Side-chain replacements in a minibinder against sirohydrochlorin cobaltochelatase

The target was sirohydrochlorin cobaltochelatase from a Candidatus Lokiarchaeota archaeon.

Target sequence: MKIVIVLAMHGMPPNDFPQKETLDYFMLHSRLENMPGPPSPKMQQQYAELDSKMRNWPRTKENDQYYLTSNEIATVLSNQTSHKVVVGFNEFCSPSLDEAFEEALQLNPDKIIVVTPMMTQGGEHSEKDIPEAIERAKKKNPNIKFSYVWPFDISKIAVFLAEQIKEYY

Starting binder sequence: QSFFGLSEEEVERIRRGLEEFGRRNGIDDLSNIDLSSPETFAEQILSIMRRYMASNFGNSDAIMKLFRIVDKAYQIYEERQQ

In silico complex, binder last:
Amino acid sequence: MKIVIVLAMHGMPPNDFPQKETLDYFMLHSRLENMPGPPSPKMQQQYAELDSKMRNWPRTKENDQYYLTSNEIATVLSNQTSHKVVVGFNEFCSPSLDEAFEEALQLNPDKIIVVTPMMTQGGEHSEKDIPEAIERAKKKNPNIKFSYVWPFDISKIAVFLAEQIKEYY
Amino acid sequence: QSFFGLSEEEVERIRRGLEEFGRRNGIDDLSNIDLSSPETFAEQILSIMRRYMASNFGNSDAIMKLFRIVDKAYQIYEERQQ
Repeated sequence: MKIVIVLAMHGMPPNDFPQKETLDYFMLHSRLENMPGPPSPKMQQQYAELDSKMRNWPRTKENDQYYLTSNEIATVLSNQTSHKVVVGFNEFCSPSLDEAFEEALQLNPDKIIVVTPMMTQGGEHSEKDIPEAIERAKKKNPNIKFSYVWPFDISKIAVFLAEQIKEYY
Repeated sequence: QSFFGLSEEEVERIRRGLEEFGRRNGIDDLSNIDLSSPETFAEQILSIMRRYMASNFGNSDAIMKLFRIVDKAYQIYEERQQ
């Protein structure tokens, strides 16, 4: 059985994205979320252009440590599980969750396992955004098995944290 | 404190709104925002947003509500420049 892992991360805006465009991005996003009806084509295009520019913005240690750490986690996880890991970002960064699923599917897996290090229940990213992205991928790929590692076992989370704490005694 | 071309009363309402929002959402830095210029305001808001996101993944609702307040402040400013 061929397994591909999708590591689902939230994503961060890069620190050196132009200040005016960063501001416009978040104000437009807020407007689009709060509109009672469909947005104008112009407003949608403005947001889409800023979103694309931000997602494709080069990521470095200086402007987006989160991106680099996400990829480091993926590399270590792949080595420890002996499975291919594809990283996807919910917002701000490429590849998107949808793009990560498309990439994973091109590897012809029997099963895709989705995991996120955001293990605390009650978060919108883990309990809404990721499940919705999985459902979109399932609808397009009915013959592929999908598993989402959720919810985490609290006892296992505590074991992990306790081991980390030992380094600070 | 009429930095956006706003009255002292408008500035204080924006400051109070940001402070109350920050208190409700655990965004402490909003209580001391420098409102001296649009550029300084933007720099601080984006810095605070980035720090908040690094600590509170999955709370995008709070960020969107923050940017409704920010958007309203800039709309008032832009109206006053005309």

Computation, not experiment, lay behind every structure and every effect on binding described here.

When S60T, F67M and R68L were put into the binder, predicted affinity fell sharply. Binder Thr60 packed against target His10, giving up serine's hydrogen bond to Glu124. Met67 and Leu68 kept their predecessors' target partners, Phe26 and Asn34, while binder Phe57 lost target His10 and Met12. These shifts singled out no cause, and the starting design remained the parent sequence.

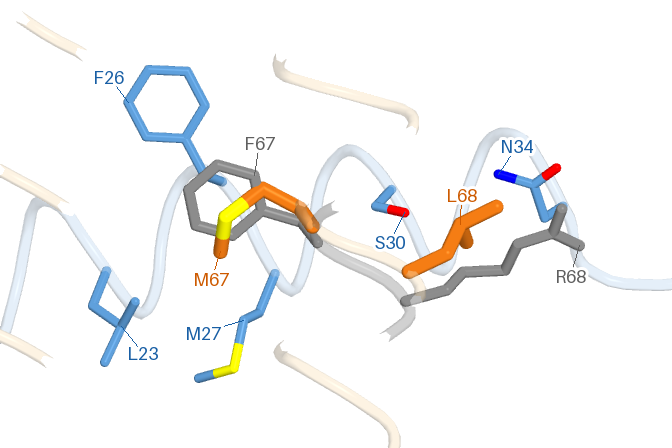
F67M and R68L near target Phe26 and Asn34, with old side chains gray, new ones orange and target residues blue. The close-ups each come from a single predicted structure, whose polar contacts are dashed; the text follows the consensus of the predictions, so the two can differ.

The variant with L46T, F57L and Y74F was predicted to fall far short of the parent sequence. The binder's smaller Leu57 no longer reached target Met118, and Phe74, lacking tyrosine's hydroxyl, lost target Leu23. Binder Met64 also lost its backbone hydrogen bond to target Ser30. Together, these losses may have outweighed new hydrogen bonds from binder Arg50.

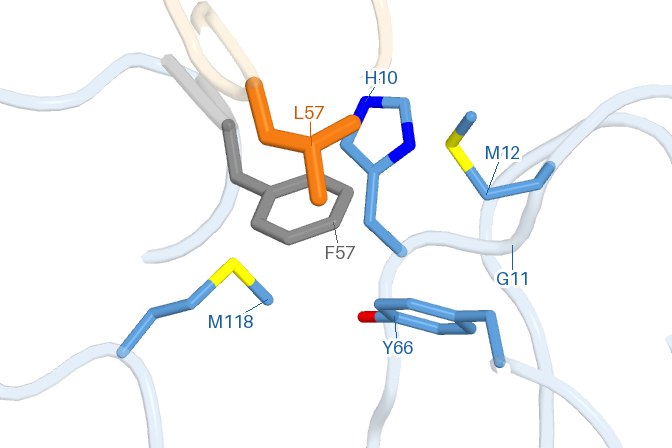
F57L beside target His10, Met12, Tyr66 and Met118.

Under M53Q, A54R and F67Q, modelled affinity dropped steeply, and the binder could not be placed reliably. Its Met53 had rested against target Met12, Pro13 and Phe92, and its Phe67 against target Phe26. Polar glutamines probably suited these greasy surfaces poorly, though the bulky Arg54 could also have contributed.

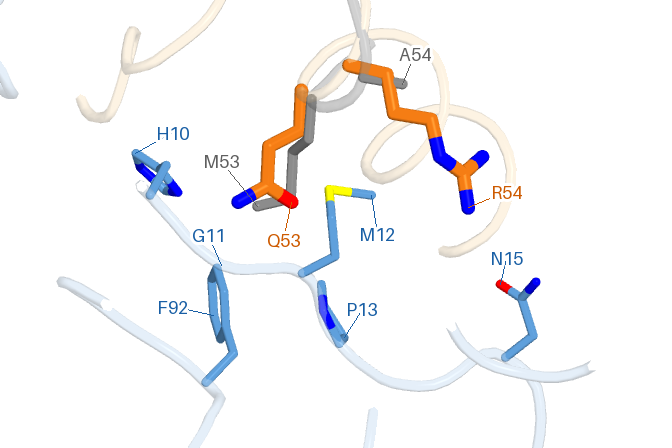
M53Q and A54R laid onto the parent sequence's pose, near target Met12, Pro13 and Phe92.

Putting G58E, S60T and D61K into the binder raised predicted affinity. Where glycine had only grazed the target, Glu58 packed against target Met118 and Gly123 and hydrogen-bonded to the backbone of Glu124, His125 and Ser126, plausibly capping a helix with its carboxylate. Binder Thr60 hydrogen-bonded to target His10. Lys61 replaced a negative charge near target Glu124 and formed a salt bridge with target Glu33. All three replacements entered the parent sequence.

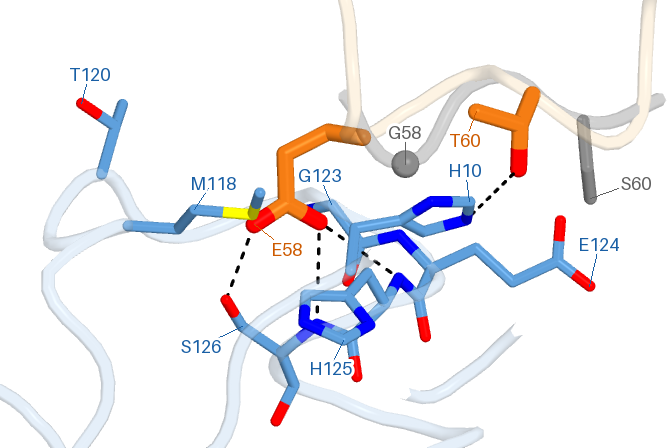
G58E and S60T with target His10, Met118 and the stretch from Gly123 to Ser126.

The set K61A, F67V and Y74L greatly underperformed the parent sequence in predicted binding and gave no dependable pose. Alanine could not keep Lys61's salt bridge to the target, and the other replacements removed aromatic rings that had covered target Leu23, Phe26 and Met27. Either kind of loss could have mattered.

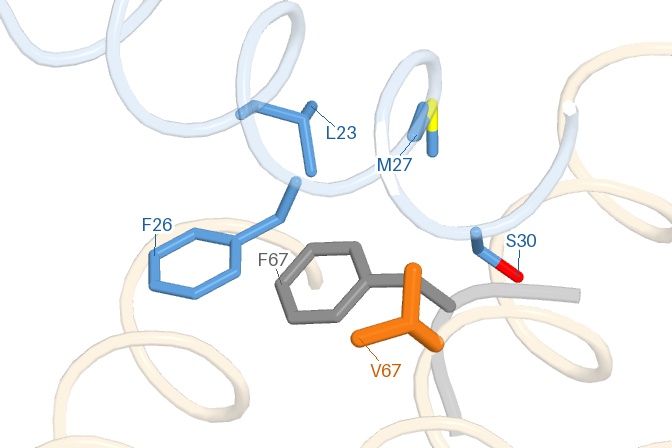
F67V facing target Leu23, Phe26, Met27 and Ser30.

Under L46V, M49S and F57P, computed affinity moved upward. Binder Pro57 gave up target Met12 and Tyr66 but added a backbone hydrogen bond to His10, and its rigid ring may have steadied the start of the binder's fourth helix. Val46 kept target Thr22 and Leu23, whereas Ser49 only brushed target Phe26. Elsewhere, binder Thr60 gained target Phe92, suggesting that smaller side chains allowed a different fit. This variant became the parent sequence.

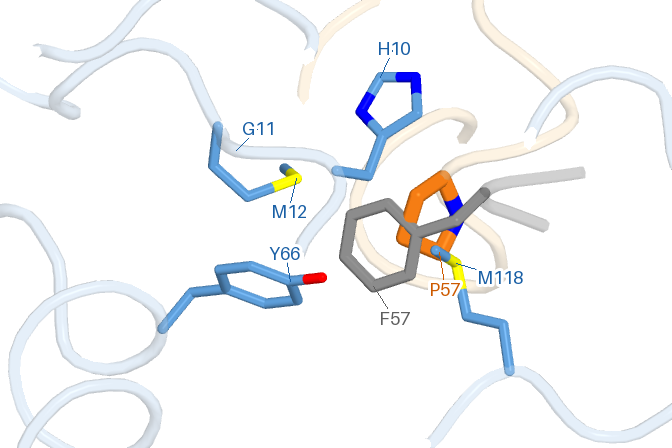
F57P near target His10, Met12 and Tyr66.

When R50A, F67Y and D71E went in, predicted affinity fell a long way. Binder Ala50 lost arginine's hydrogen bonds to target Thr22 and the Pro14 backbone, a likely cost. The more polar Tyr67 lost target Leu23, and Glu71 kept the salt bridge to target Arg31 but left Met27.

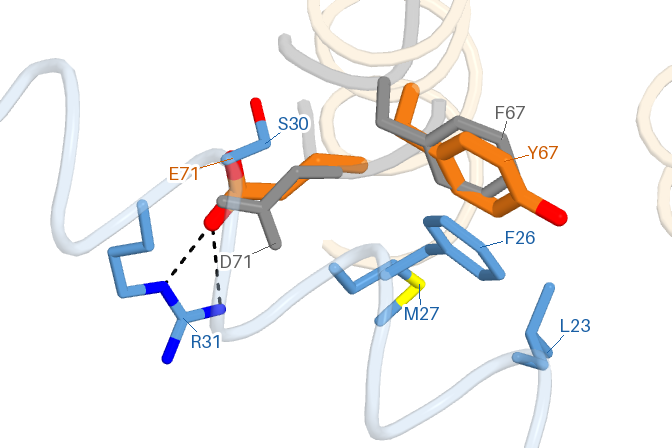
F67Y and D71E along target Leu23, Phe26, Met27 and Arg31.

The variant carrying Y52E, F67M and R68L was predicted to outperform the parent sequence, and took its place. The binder's flexible Met67 kept target Leu23, Phe26 and Met27 and added Ser30. Leu68 stayed against target Asn34 but lost a backbone hydrogen bond to Ser30, while binder position 52 made no lasting contact before or after. F67M and R68L had also been in the unsuccessful first variant, so their effect seemed to depend on the surrounding sequence, unless Y52E supplied the gain.

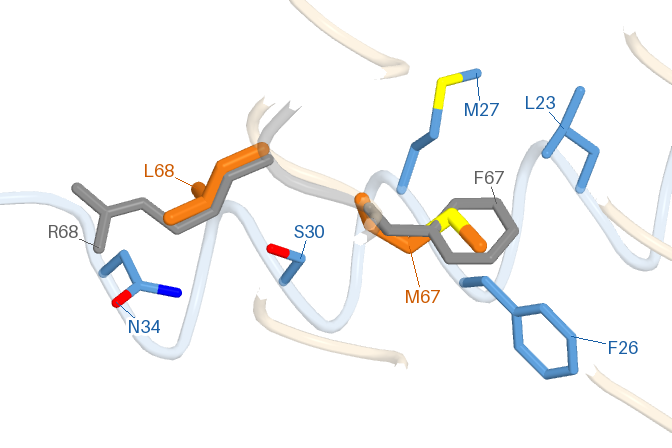
F67M and R68L along target Leu23, Phe26, Met27, Ser30 and Asn34.

Under V46S, K61N and Q75D, expected affinity moved far downward, and no trustworthy complex emerged. Binder Val46 had packed against target Gln19, Thr22 and Leu23, and Lys61 had paired with target Glu124 and Asp129. Serine offered less nonpolar surface and asparagine no charge, which may have weakened both patches.

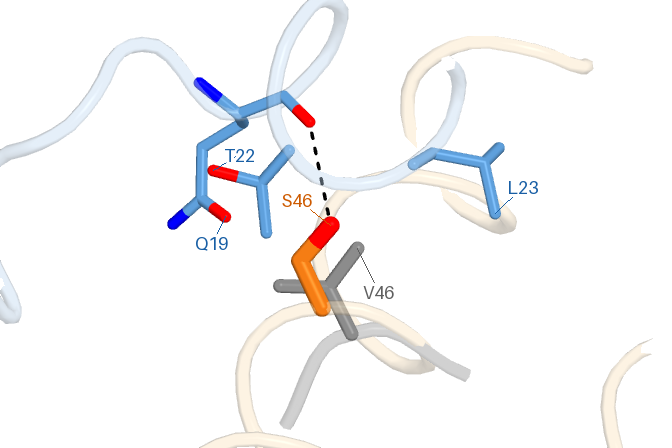
V46S beside target Gln19, Thr22 and Leu23.

Introducing E43I, E58Y and K61R lowered predicted affinity. Binder Ile43 still touched target Gln19. Tyr58 hydrogen-bonded to target Ser126 but lacked glutamate's bonds to the Glu124 and His125 backbone. Arg61 kept the bridge to target Glu124, lost Asp129 and sat near the target's positive Lys128. The larger side chains apparently matched this polar site less well.

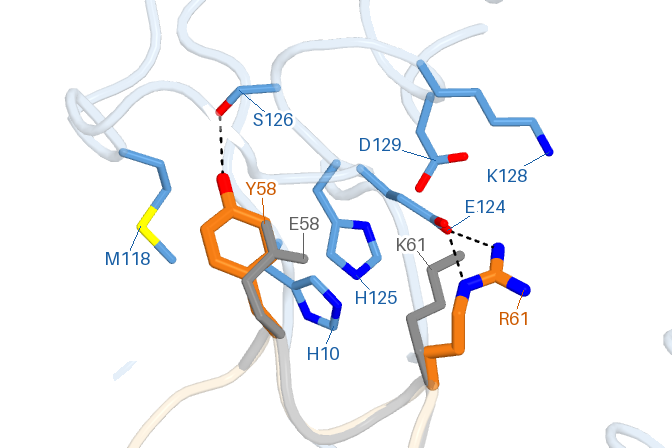
E58Y and K61R among target Glu124, His125, Ser126, Lys128 and Asp129.

The set E43K, V46S and E58N stood far below the parent sequence in predicted binding, with its placement uncertain. Binder positions 43 and 46 had both contacted target Gln19, and the shorter, neutral Asn58 may have missed the target backbone that glutamate reached. V46S again accompanied a loss, but was not tested alone.

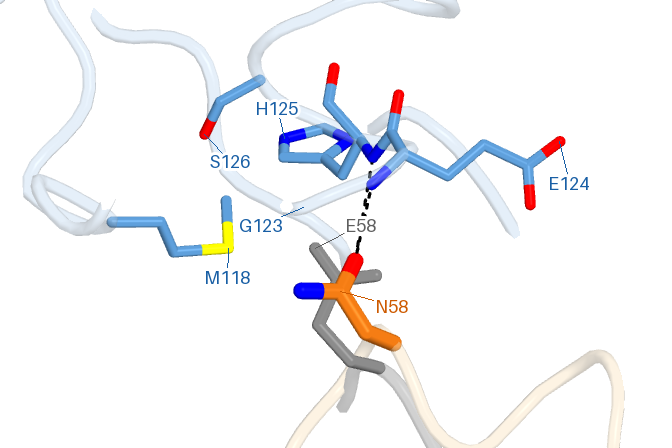
E58N near target Met118, Gly123, Glu124 and His125.

Under E43T, M53V and D71N, modelled affinity declined sharply. Binder Met53 had spanned target Met12, Pro13, Phe26 and Phe92, whereas the short valine reached only Met12. Neutral Asn71 lost the salt bridge to target Arg31. New hydrogen bonds, including one from Thr43 to target Gln19, apparently did not compensate.

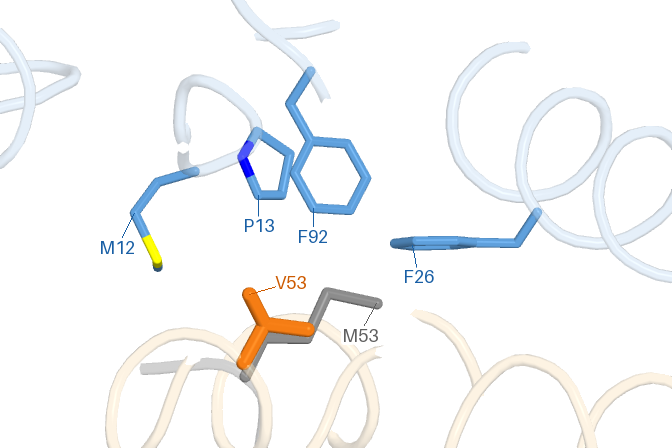
M53V amid target Met12, Pro13, Phe26 and Phe92.

When the binder received V46W, M64N and D71Q, predicted affinity plunged and no reliable pose was found. Its Met64 had lain across target Phe26, His29, Ser30 and Glu33, a surface asparagine was probably too short and polar to cover. Trp46 may also have crowded the interface, and Gln71 lacked the charge that had paired with target Arg31.

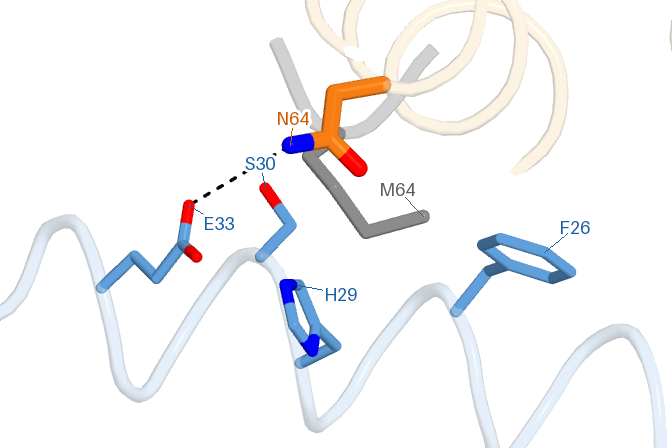
M64N against target Phe26, His29, Ser30 and Glu33.

The variant with E43Y, P57S and M67S trailed the parent sequence widely in computed binding. Binder Tyr43 and Ser57 preserved the contacts with target Gln19 and His10. Ser67 hydrogen-bonded to the target's Met27 backbone but lost Leu23 and Ser30, and binder Leu68 left target Asn34. Thinner packing was a plausible cause, as was losing proline's rigidity.

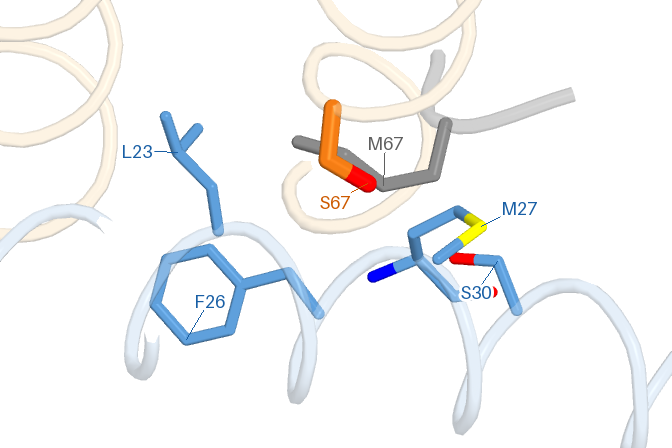
M67S facing target Leu23, Phe26, Met27 and Ser30.

Under R50N, E58M and K61E, predicted affinity sank steeply. The binder's shorter Asn50 lost arginine's hydrogen bonds to target Pro14, Phe17 and Thr22, and nonpolar Met58 found no stable partner. Glu61 traded salt bridges for a like charge beside target Glu124, probably turning attraction into repulsion.

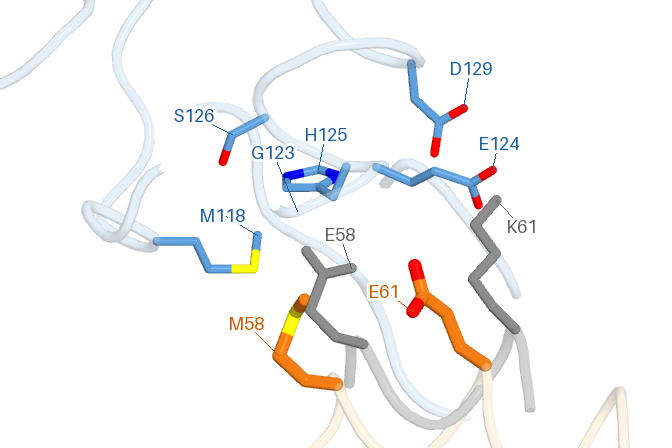
E58M and K61E near target Glu124, His125 and Asp129.

Putting in N56R, K61R and Y74R greatly reduced expected affinity. Binder Arg56 made no lasting contact, and Arg61 bridged target Glu33, Glu124 and Asp129. Arg74 paired with target Asp24 but lost Leu23 and approached the positive Lys20. Binder Glu58 also lost target Met118, Gly123 and its bond to the Glu124 backbone. Extra salt bridges seemed a poor exchange for those contacts.

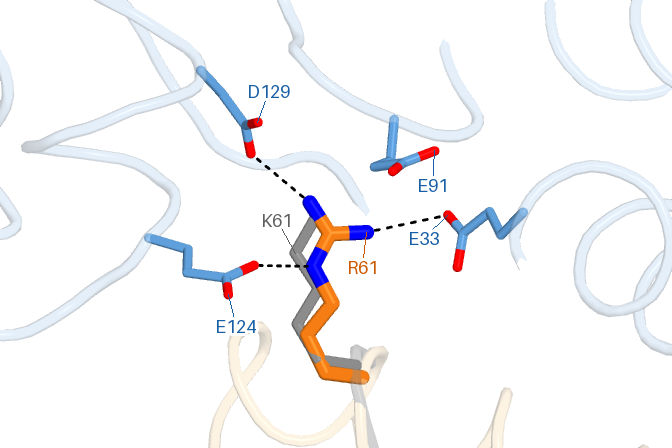
K61R among target Glu33, Glu91, Glu124 and Asp129.

The best design overall carried L46V, M49S, Y52E, F57P, G58E, S60T, D61K, F67M and R68L. It was predicted to bind far better than the starting binder, through a confidently modelled interface.

Final binder sequence: QSFFGLSEEEVERIRRGLEEFGRRNGIDDLSNIDLSSPETFAEQIVSISRREMASNPENTKAIMKLMLIVDKAYQIYEERQQ

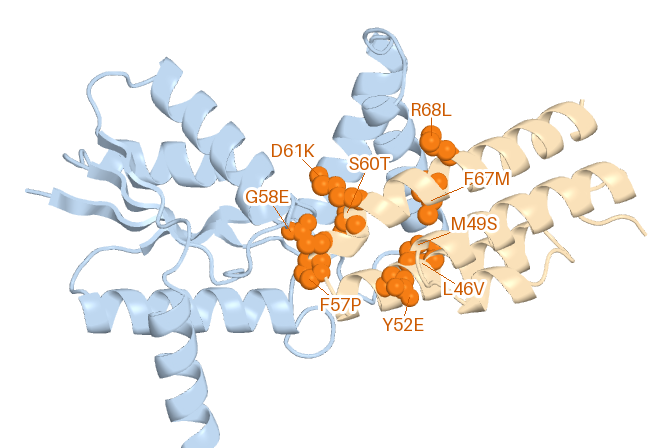
The whole final complex, with the target pale blue, the binder pale orange and side chains that differ from the start as orange spheres.

Because replacements came in groups, the preferences at single positions remained inferences. The predictions favored nonpolar coverage of the target helix bearing Leu23, Phe26 and Met27, supplied by a compact Val46, flexible Met64 and Met67, and aromatic Tyr74 on the binder. They also favored a long Met53 reaching target Met12 and Phe92, with Pro57 and Thr60 against target His10.

Among polar binder residues, they favored Arg50 and Glu58 for hydrogen bonds to the target backbone, Lys61 for target Glu124 and Asp129, and Asp71 for target Arg31. They argued against short or polar side chains at binder positions 53, 64 and 67, against giving up Arg50, Glu58 or the charges at 61 and 71, and against placing like charges beside target Lys20, Glu124 or Lys128.